Designing a minibinder against a Limnobacter PI3K/PI4K catalytic domain-containing protein

The target is a PI3K/PI4K catalytic domain-containing protein from Limnobacter, possibly just one domain of it: MLKVVGFDQQDRKYAVKFSTPEEPEAALTEWICYNLCELLGIPHPDFDQVIRTNGDTAFGSRWDESALQFNASEMTQSEVVALFIKGKADTNSIAAVDQFLPNPDRHLGNYLFRTNPRTTRVVAFDWSQSILFDPWPAHSTSVTMTNWRGMRGLLKDRESIRSTIDGLKAISPQTFETILSAAHPTWCAPERIKHLLNWWQEFSTIRALDTARALGI

The starting binder: SREYTKEKVIKYDKNGNKIIETYRKDKETGERTLASTRYFDENGRIKEIKLVSPKPRNRIELTAVIEI

This is the structural model for those sequences.
């Protein structure tokens, strides 16, 4: 997988995702997932549509140098768990979205932690490997689902899951269509856009309820 | 290249149900645009989320790109 870093006129840094033959929906998937997080109140990096020098338009996720990222050489497992516990509302909301999509690629490397002395927020990023909106063919192999099922007591927050599920149900097909129509037209074919909208209209509420059941709500 | 802050305004409808408006506010000009609205029911549960104004397609031009 090609990783791209871009800089704008103010030297602000972005993680950049293009639609490529190898990953034709990476940019669209990021756009949809970041917009879902925005509507659901889940922390996410700032994001934009960015243009590289050859004229191609891509998805750009702002790099937040002040946030902590997992680093096995500098952090113990118990320190990481403590961050997830301190931000357990966000941790649980992210798990609900990861299960809903589904996102089979959630791992320690695609979280950030925004912390100060009193609070910790957990930020999910790099949604590009999410499979929108396949049946749950492999939820038993999802890192998110495995971690969630292994959690006991301190990491679980049923209210945050319920609130996220309620939010997913509250996103109408018309709102989802607005997200899709705001994406750059080069990020996928119109037929794919129609398929995604039809899926949301027909199945999103059922999928949200199934997600709640899978997470024990 | 534009930077925004988010600004939330809490209102209530005629029946006392909460409405949360989220604005995108331009850091330099102070201009704000209603981005989304959340409507809650009488039990305080979220009922509807409307996306009023998605992020503009104002594209940010990259001056340097590094591939890894």
């Amino acid at each position: 997988m090609l990783k791209v870093v871009g800089f704008d006129q103010q030297d602000r840094k972005y993680a950049v995702k293009f639609s490529t033959p190898e990953e034709p929906e990476a940019a669209l998937t990021e756009w949809i997932c970041y917009n879902l997080c925005e509507l659901l109140g889940i922390p996410h990096p700032d994001f934009d549509q960015v243009i590289r020098t050859n004229g191609d338009t891509a998805f750009g996720s702002r790099w937040d140098e002040s946030a902590l990222q997992f680093n096995a050489s500098e952090m113990t497992q118990s320190e990481v768990v403590a961050l997830f516990i301190k931000g357990k509302a966000d941790t649980n909301s992210i798990a609900a979205v990861d299960q809903f999509l589904p996102n089979p690629d959630r791992h320690l490397g695609n979280y950030l932690f925004r912390t100060n002395p009193r609070t910790t927020r957990v930020v999910a990023f790099d949604w590009s490997q999410s499979i929108l909106f396949d049946p749950w063919p492999a939820h038993s192999t999802s890192v998110t689902m495995t971690n969630w099922r292994g959690m006991r007591g301190l990491l679980k927050d049923r209210e945050s899951i319920r609130s996220t599920i309620d939010g997913l149900k509250a996103i109408s097909p018309q709102t989802f269509e607005t997200i899709l129509s705001a994406a750059h037209p080069t990020w996928c074919a119109p037929e794919r856009i129609k398929h995604l909208l039809n899926w949301w209209q027909e199945f999103s509420t059922i999928r949200a309820l199934d997600t709640a059941r899978a997470l024990g709500i | 290249s534009r930077e925004y802050t988010k600004e939330k305004v809490i209102k209530y409808d005629k029946n006392g149900n909460k409405i949360i408006e989220t604005y995108r506010k331009d850091k330099e000009t102070g201009e704000r645009t209603l981005a989304s609205t959340r409507y809650f029911d009488e039990n305080g549960r979220i009922k509807e989320i409307k996306l009023v104004s998605p992020k503009p397609r104002n594209r940010i031009e990259l001056t340097a790109v590094i591939e890894i």

All structures and binding effects here are computed rather than measured, and may be mistaken.

Trial 1 makes p.Arg38Val + p.Arg45Glu + p.Arg59Asp + p.Ile68Trp in the starting binder, our template, or best design so far. In order, the old residues touch the target at the Glu38 and Leu39 backbone, Arg162 and Asp166, Ile51 and His184, and Lys3 and Val5. The substitutions leave a binder predicted to be about equally good. Val38 loses contact, Asp59 keeps target Ile51, and Trp68 keeps both partners. Binder Glu45 pairs with target Arg162 but nears Asp166, probably trading one mix of attraction and repulsion for another. Ties and losses leave the template unchanged.

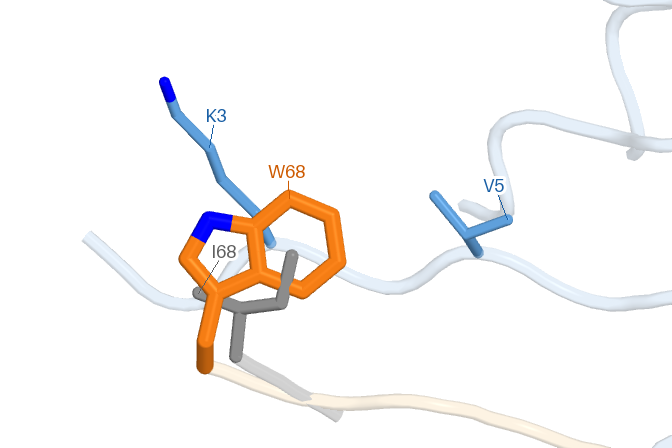
The p.Ile68Trp site with target Lys3 and Val5, showing the old side chain in gray, the new in orange and target residues in blue. These views use one predicted model apiece and draw its polar contacts as dashes; the discussion ignores those that don't recur across predictions.

Trial 2 is p.Ile49Trp + p.Arg59Ser. Ile49, on the binder's fourth strand, nestles among target Leu39, Gly167, Ala170 and Ile171; loop residue Arg59 meets target Ile51 and His184. Introducing the pair sharply decreases predicted affinity. Trp49 keeps its backbone hydrogen bonds but loses target Gly167 and Ile171, while Ser59 hydrogen-bonds to target Gln49. The indole may be too bulky for this hollow, though its effect is not isolated.

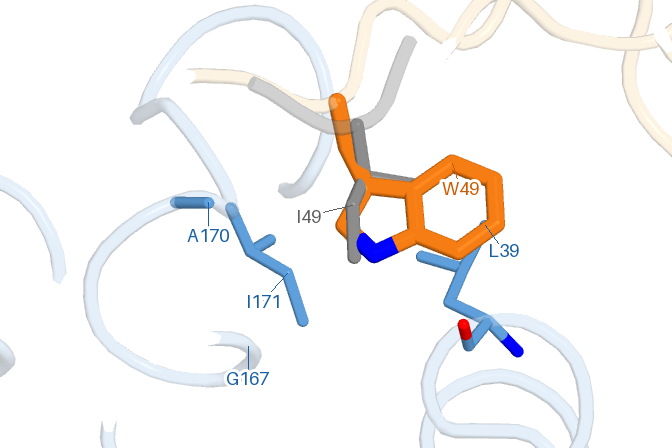
The p.Ile49Trp site with target Leu39, Gly167, Ala170 and Ile171.

Trial 3, p.Arg45Lys + p.Arg59Asn, replaces two loop arginines, one salt-bridged to target Asp166, the other hydrogen-bonded to target His184. The takeaway is that predicted binding holds steady. Lys45 touches target Asp166 without the bridge, and Asn59 bonds to target Gln49 while resting against Ile51. New contacts from binder Arg57 may offset the losses.

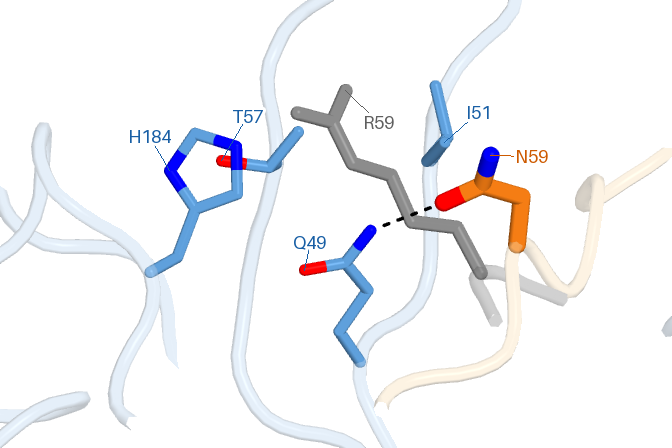
The p.Arg59Asn site with target Gln49, Ile51, Thr57 and His184.

Trial 4 is p.Glu3Lys + p.Pro54Asn, both in loops. Glu3 forms salt bridges with target Arg12 and Arg62, and Pro54 lies against Thr178 and Ala182 on a target helix. If these substitutions are made, binding is expected to be poorer. Neither new residue holds a contact. Lysine plausibly suits a pair of arginines badly, and asparagine lacks proline's rigid, nonpolar ring; either could be responsible.

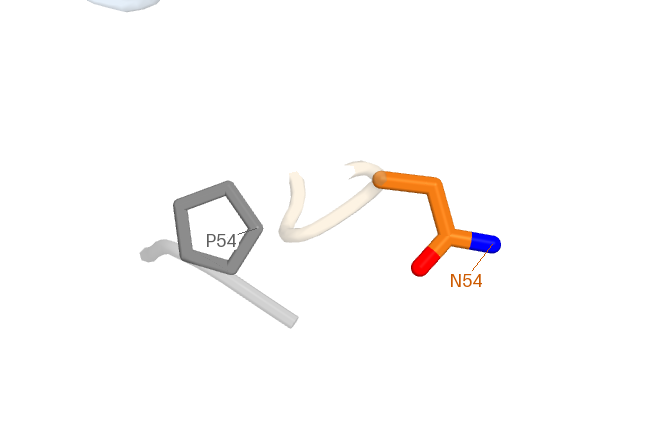
The p.Pro54Asn site, with the old binder laid onto the new pose and no target residue near enough to draw.

Trial 5 is p.Ser1Asp + p.Arg57Val + p.Leu62His + p.Ala64Trp. Ser1 grazes target Arg12, and Arg57 reaches target Gln49 and Ser181. Leu62, just before the binder's fifth strand, sits against target Gly6 and Val50 and pairs backbones with Ile51, as binder Ala64 does with target Phe7. The model predicts that this set will lower binding. Asp1 gains a salt bridge to target Arg12 and Val57 keeps target Gln49, but His62 and Trp64 lose their backbone pairing. Their rings may keep the chains from lying close together.

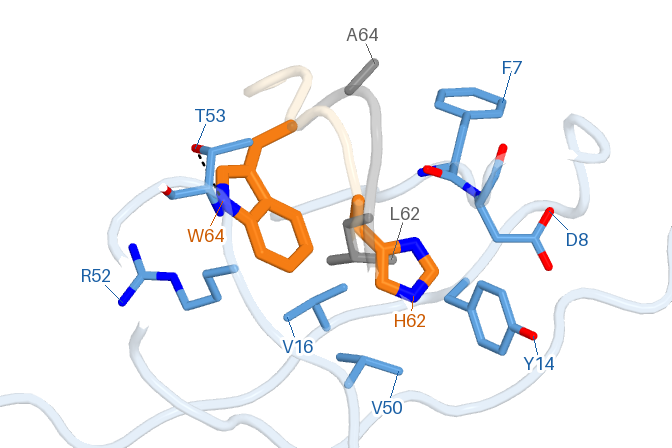
The p.Leu62His + p.Ala64Trp sites with target residues including Phe7, Tyr14, Val50 and Thr53.

Trial 6 is p.Glu48Pro + p.Arg59Gly. Glu48, on the fourth strand, only brushes target Ala170, while Arg59 contacts target Ile51 and His184. Judged against the template, the predicted effect on binding is a large reduction. The binder cannot be placed reliably, so contacts offer no explanation. Proline, lacking a backbone NH, might disrupt the strand, and glycine might loosen the loop.

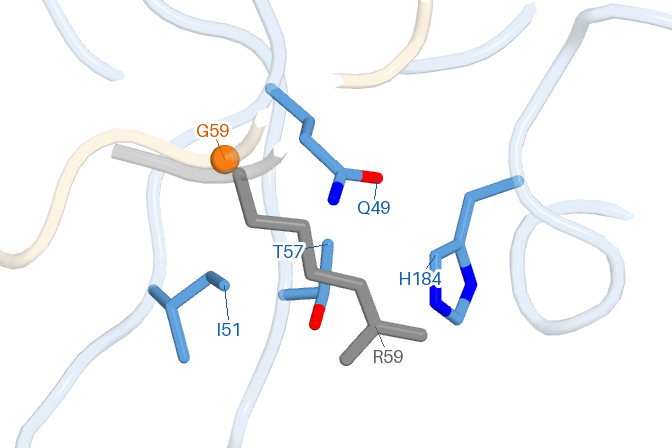
The p.Arg59Gly site with target Gln49, Ile51, Thr57 and His184.

Trial 7 is p.Glu48Tyr + p.Lys50Arg + p.Arg57Ser + p.Glu61Met. Arg57 lies against target Gln49 and bonds to the Ser181 backbone; the other three hardly reach the target. The set leaves a binder predicted to be weaker. Tyr48 finds target Ser172, Met61 finds target Ile51, Ser57 keeps only target Gln49, and Arg50 stays peripheral. Indirect losses may matter, since binder Leu51 leaves target Ile179 and binder Lys55 loses its bridge to target Asp48, but the cause is unclear.

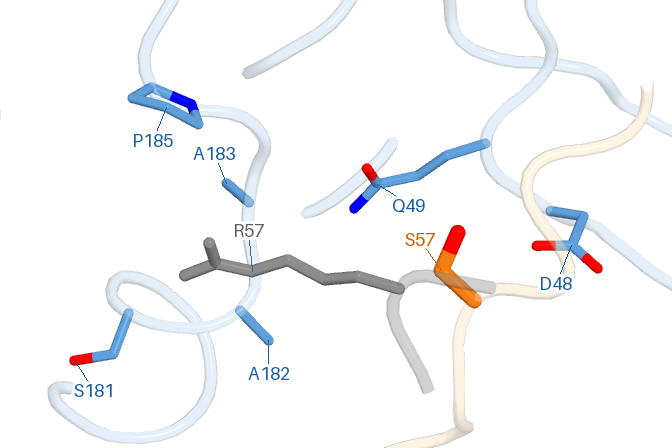
The p.Arg57Ser site with target residues including Asp48, Gln49, Ser181 and Ala182.

Trial 8, p.Arg57Thr + p.Arg59Lys, replaces the arginines that hydrogen-bond to target Ser181 and His184. Introducing them leaves computed affinity essentially unchanged. Both bonds disappear, but binder Thr57 still touches target Gln49, and Lys59 target Ile51. Those bonds appear dispensable, perhaps helped by a new one from the binder's Asn58 backbone to target Asp48.

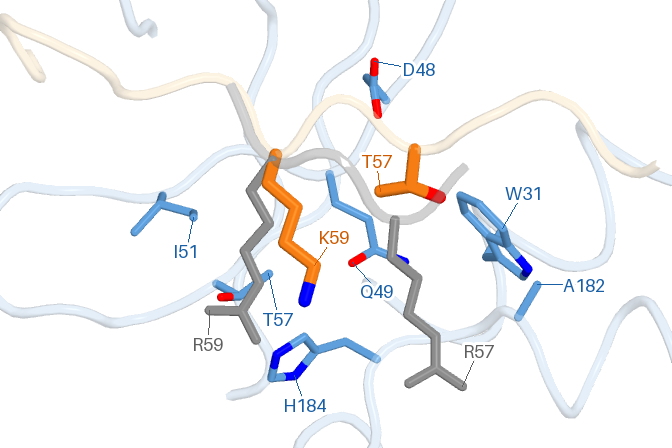
The p.Arg57Thr + p.Arg59Lys sites with target residues including Trp31, Gln49, Ile51 and His184.

Trial 9 is p.Ile46Val + p.Arg59His. Loop residue Ile46 leans on Asp166 in a target helix, and Arg59 meets target Ile51 and His184. Here the takeaway is that predicted binding improves, and this design becomes the template. Val46 keeps target Asp166, His59 keeps target Ile51, and binder Arg57 gains contacts with target Trp31, Gln49 and Ala183. Smaller side chains may let the loops settle, but trial 3 gains the same contacts without benefit, so these do not fully explain the result.

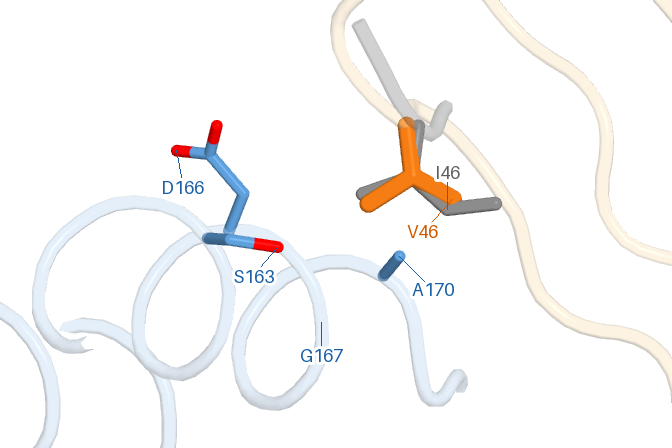
The p.Ile46Val site with target Ser163, Asp166, Gly167 and Ala170.

Trial 10 is p.Arg57Thr + p.His59Pro + p.Ile60Val + p.Ala64Glu. Arg57 now spans target Trp31, Gln49 and Ala182 to His184. His59 touches target Ile51, Ile60 sits among target Asp8, Tyr14, Asp48 and Val50, and Ala64 pairs with target Phe7. With these substitutions, binding is expected to be better, and all four join the template. Binder Thr57 rests on target Trp31 and Ala182, Pro59 covers target Val50 and Ile51, Val60 pairs backbones with both target Gln49 and Ile51, and Glu64 holds target Phe7. Proline may stiffen the loop in a shape suited to pairing, although no single substitution can take the credit.

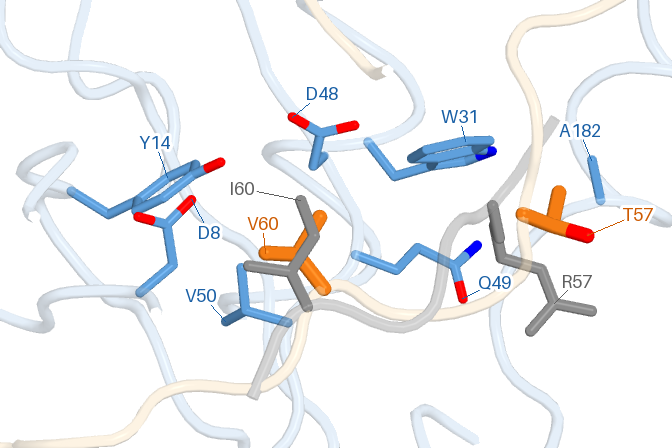
The p.Ile60Val + p.Arg57Thr sites with target residues including Asp8, Tyr14, Trp31, Gln49 and Ala182.

Trial 11, p.Thr37Ile + p.Val52Ile, alters a third-strand residue and a loop residue, neither in lasting contact with the target. The prediction is that this pair will leave binding intact. Neither isoleucine engages the target, so the added nonpolar surface probably has nothing there to bury against. The template stays.

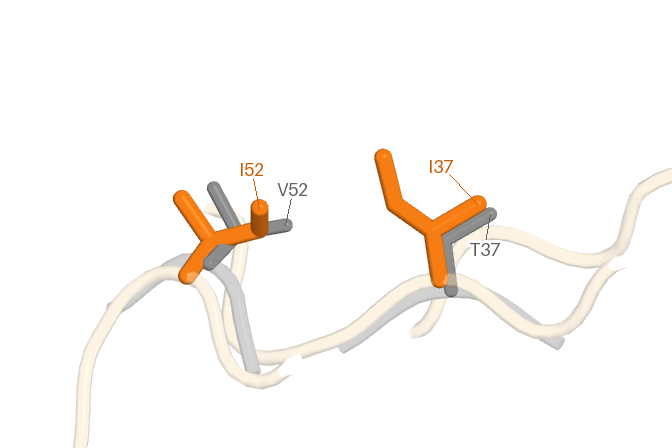
The p.Thr37Ile + p.Val52Ile sites, with no target residue near enough to draw.

Trial 12 is p.Arg2Tyr + p.Arg38Glu + p.Ile49Gln + p.Thr57Trp. In order, the old residues bridge to target Asp48, bond to the target's Leu39 and Leu40 backbone, fill the hollow beside target Ile171, and touch target Trp31 and Ala182. Relative to the template, the modelled effect on binding is a steep reduction. Tyr2 loses the bridge, Glu38 cannot donate the binder's former hydrogen bonds, and Trp57 shifts to target Gln49 and His184. Binder Gln49 loses target Gly167 and Ile171, just as tryptophan does in trial 2, suggesting that the hollow prefers a compact aliphatic group.

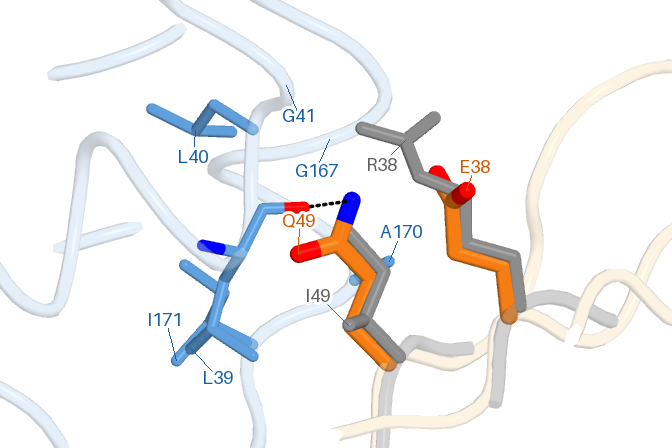
The p.Ile49Gln + p.Arg38Glu sites with target Leu39, Leu40, Gly41, Gly167, Ala170 and Ile171.

Trial 13 is p.Ser36Thr + p.Thr63Asp + p.Glu64Lys + p.Ile66Arg. Ser36 skims target Leu39. On the fifth strand, Thr63 and Glu64 pair backbones with target Phe7, and Ile66 with target Val5. The result is predicted to be an equally good binder and is not carried forward. Thr36 settles against target Leu39 and Lys64 bridges to target Asp11, while binder Lys6 loses its bridge to target Glu38. The strand pairing survives, probably because it relies on main-chain atoms.

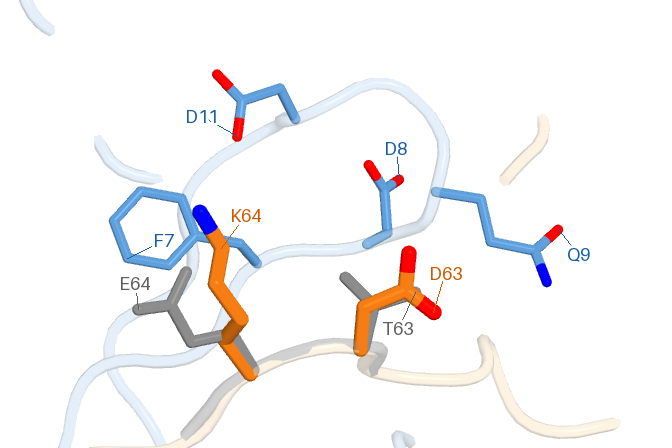
The p.Thr63Asp + p.Glu64Lys sites with target Phe7, Asp8, Gln9 and Asp11.

Trial 14 is p.Val52Ile + p.Glu61Pro. Val52 has no steady partner, and Glu61 rests on target Ile51. If both are made, binding is expected to be comparable, so the template stands. Ile52 stays out of contact and Pro61 only grazes the target, suggesting that the glutamate contributes little.

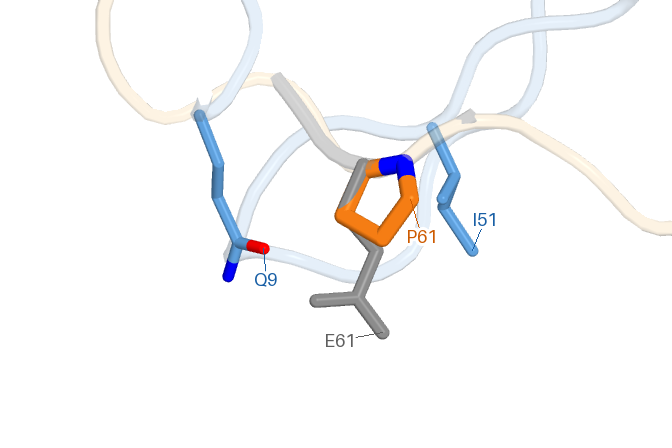
The p.Glu61Pro site with target Gln9 and Ile51.

Trial 15 is p.Arg45Met + p.Leu62Gln + p.Glu64Asp + p.Ile66Arg. Arg45 bridges to target Asp166, Leu62 lies among target Gly6, Phe7, Tyr14, Val50 and Ile51, and binder Glu64 and Ile66 pair with target Phe7 and Val5. Introducing this set is predicted to lower binding greatly. All four new residues come almost free of the target, and the backbone bonds at 62, 64 and 66 vanish. Since Arg66 is tolerated in trial 13, a likelier cause is polar glutamine on a nonpolar patch, perhaps compounded by aspartate, a poor strand former.

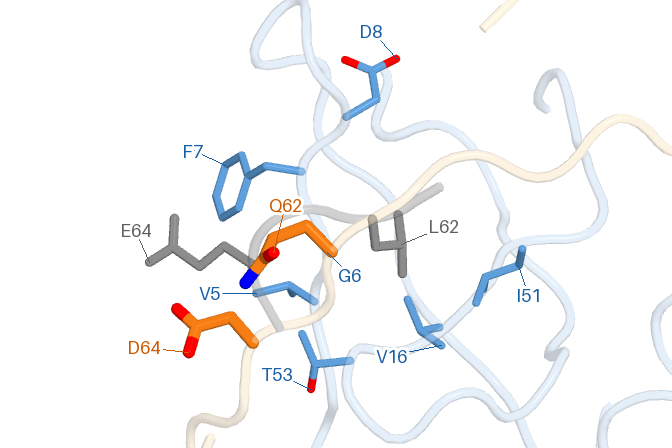
The p.Leu62Gln + p.Glu64Asp sites with target residues including Val5, Gly6, Phe7 and Ile51.

Trial 16 is p.Glu3Ala + p.Lys47Phe + p.Val60Glu + p.Leu62Lys. Glu3 bridges to target Arg12 and Arg62, and Lys47 brushes target Ala170. Val60 and Leu62 both touch target Tyr14 and pair backbones with target Ile51. The takeaway is that modelled binding deteriorates severely. Ala3 loses the bridges, Phe47 gains nothing, and Glu60 and Lys62 pull away, leaving binder Thr63 to pair with target Ile51. The cost of burying charges probably dislodges the loop.

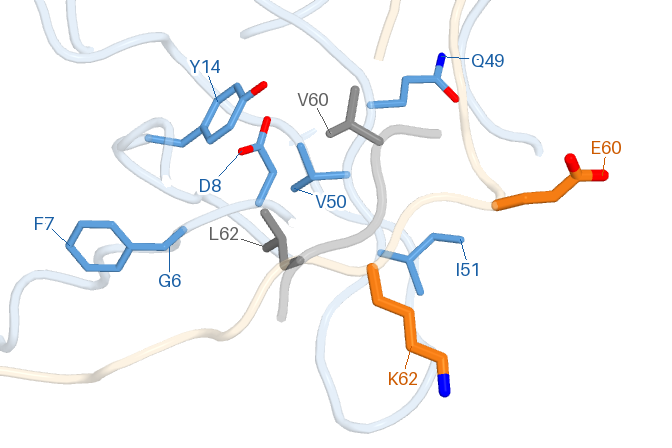
The p.Leu62Lys + p.Val60Glu sites with target residues including Phe7, Asp8, Tyr14, Val50 and Ile51.

The best design is the template from trial 10, predicted to bind far better than the start, from which it differs by p.Ile46Val + p.Arg57Thr + p.Arg59Pro + p.Ile60Val + p.Ala64Glu.

Its sequence: SREYTKEKVIKYDKNGNKIIETYRKDKETGERTLASTRYFDENGRVKEIKLVSPKPTNPVELTEVIEI

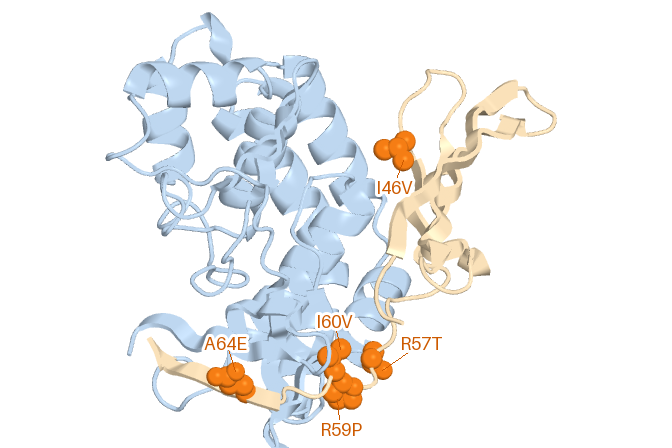
The whole final complex, with the target pale blue, the binder pale orange and side chains that differ from the start as orange spheres.

The predictions favor a binder with two nonpolar anchors. One is a compact aliphatic residue, Ile49, in the hollow formed by target Leu39, Gly167, Ala170 and Ile171, with binder Leu51 and Pro54 nearby. The other is Val60 and Leu62 around target Tyr14, where the binder's backbone pairs with target Gln49 and Ile51 before continuing along target Phe7, Val5 and Lys3. Valine at 46, threonine at 57 and proline at 59 accompany the best predicted binding, as does an acidic residue at binder position 3 facing target Arg12 and Arg62.

Binder positions 37, 45, 52, 61, 63, 66 and 68 tolerate some change, and 64 accepts either glutamate or lysine. The predictions disfavor bulky or polar residues at 49, a charge at 60, polar or charged residues at 62, loss of Glu3, proline at 48, and anything that breaks the backbone pairing. Because every trial combines substitutions, each of these preferences remains an inference.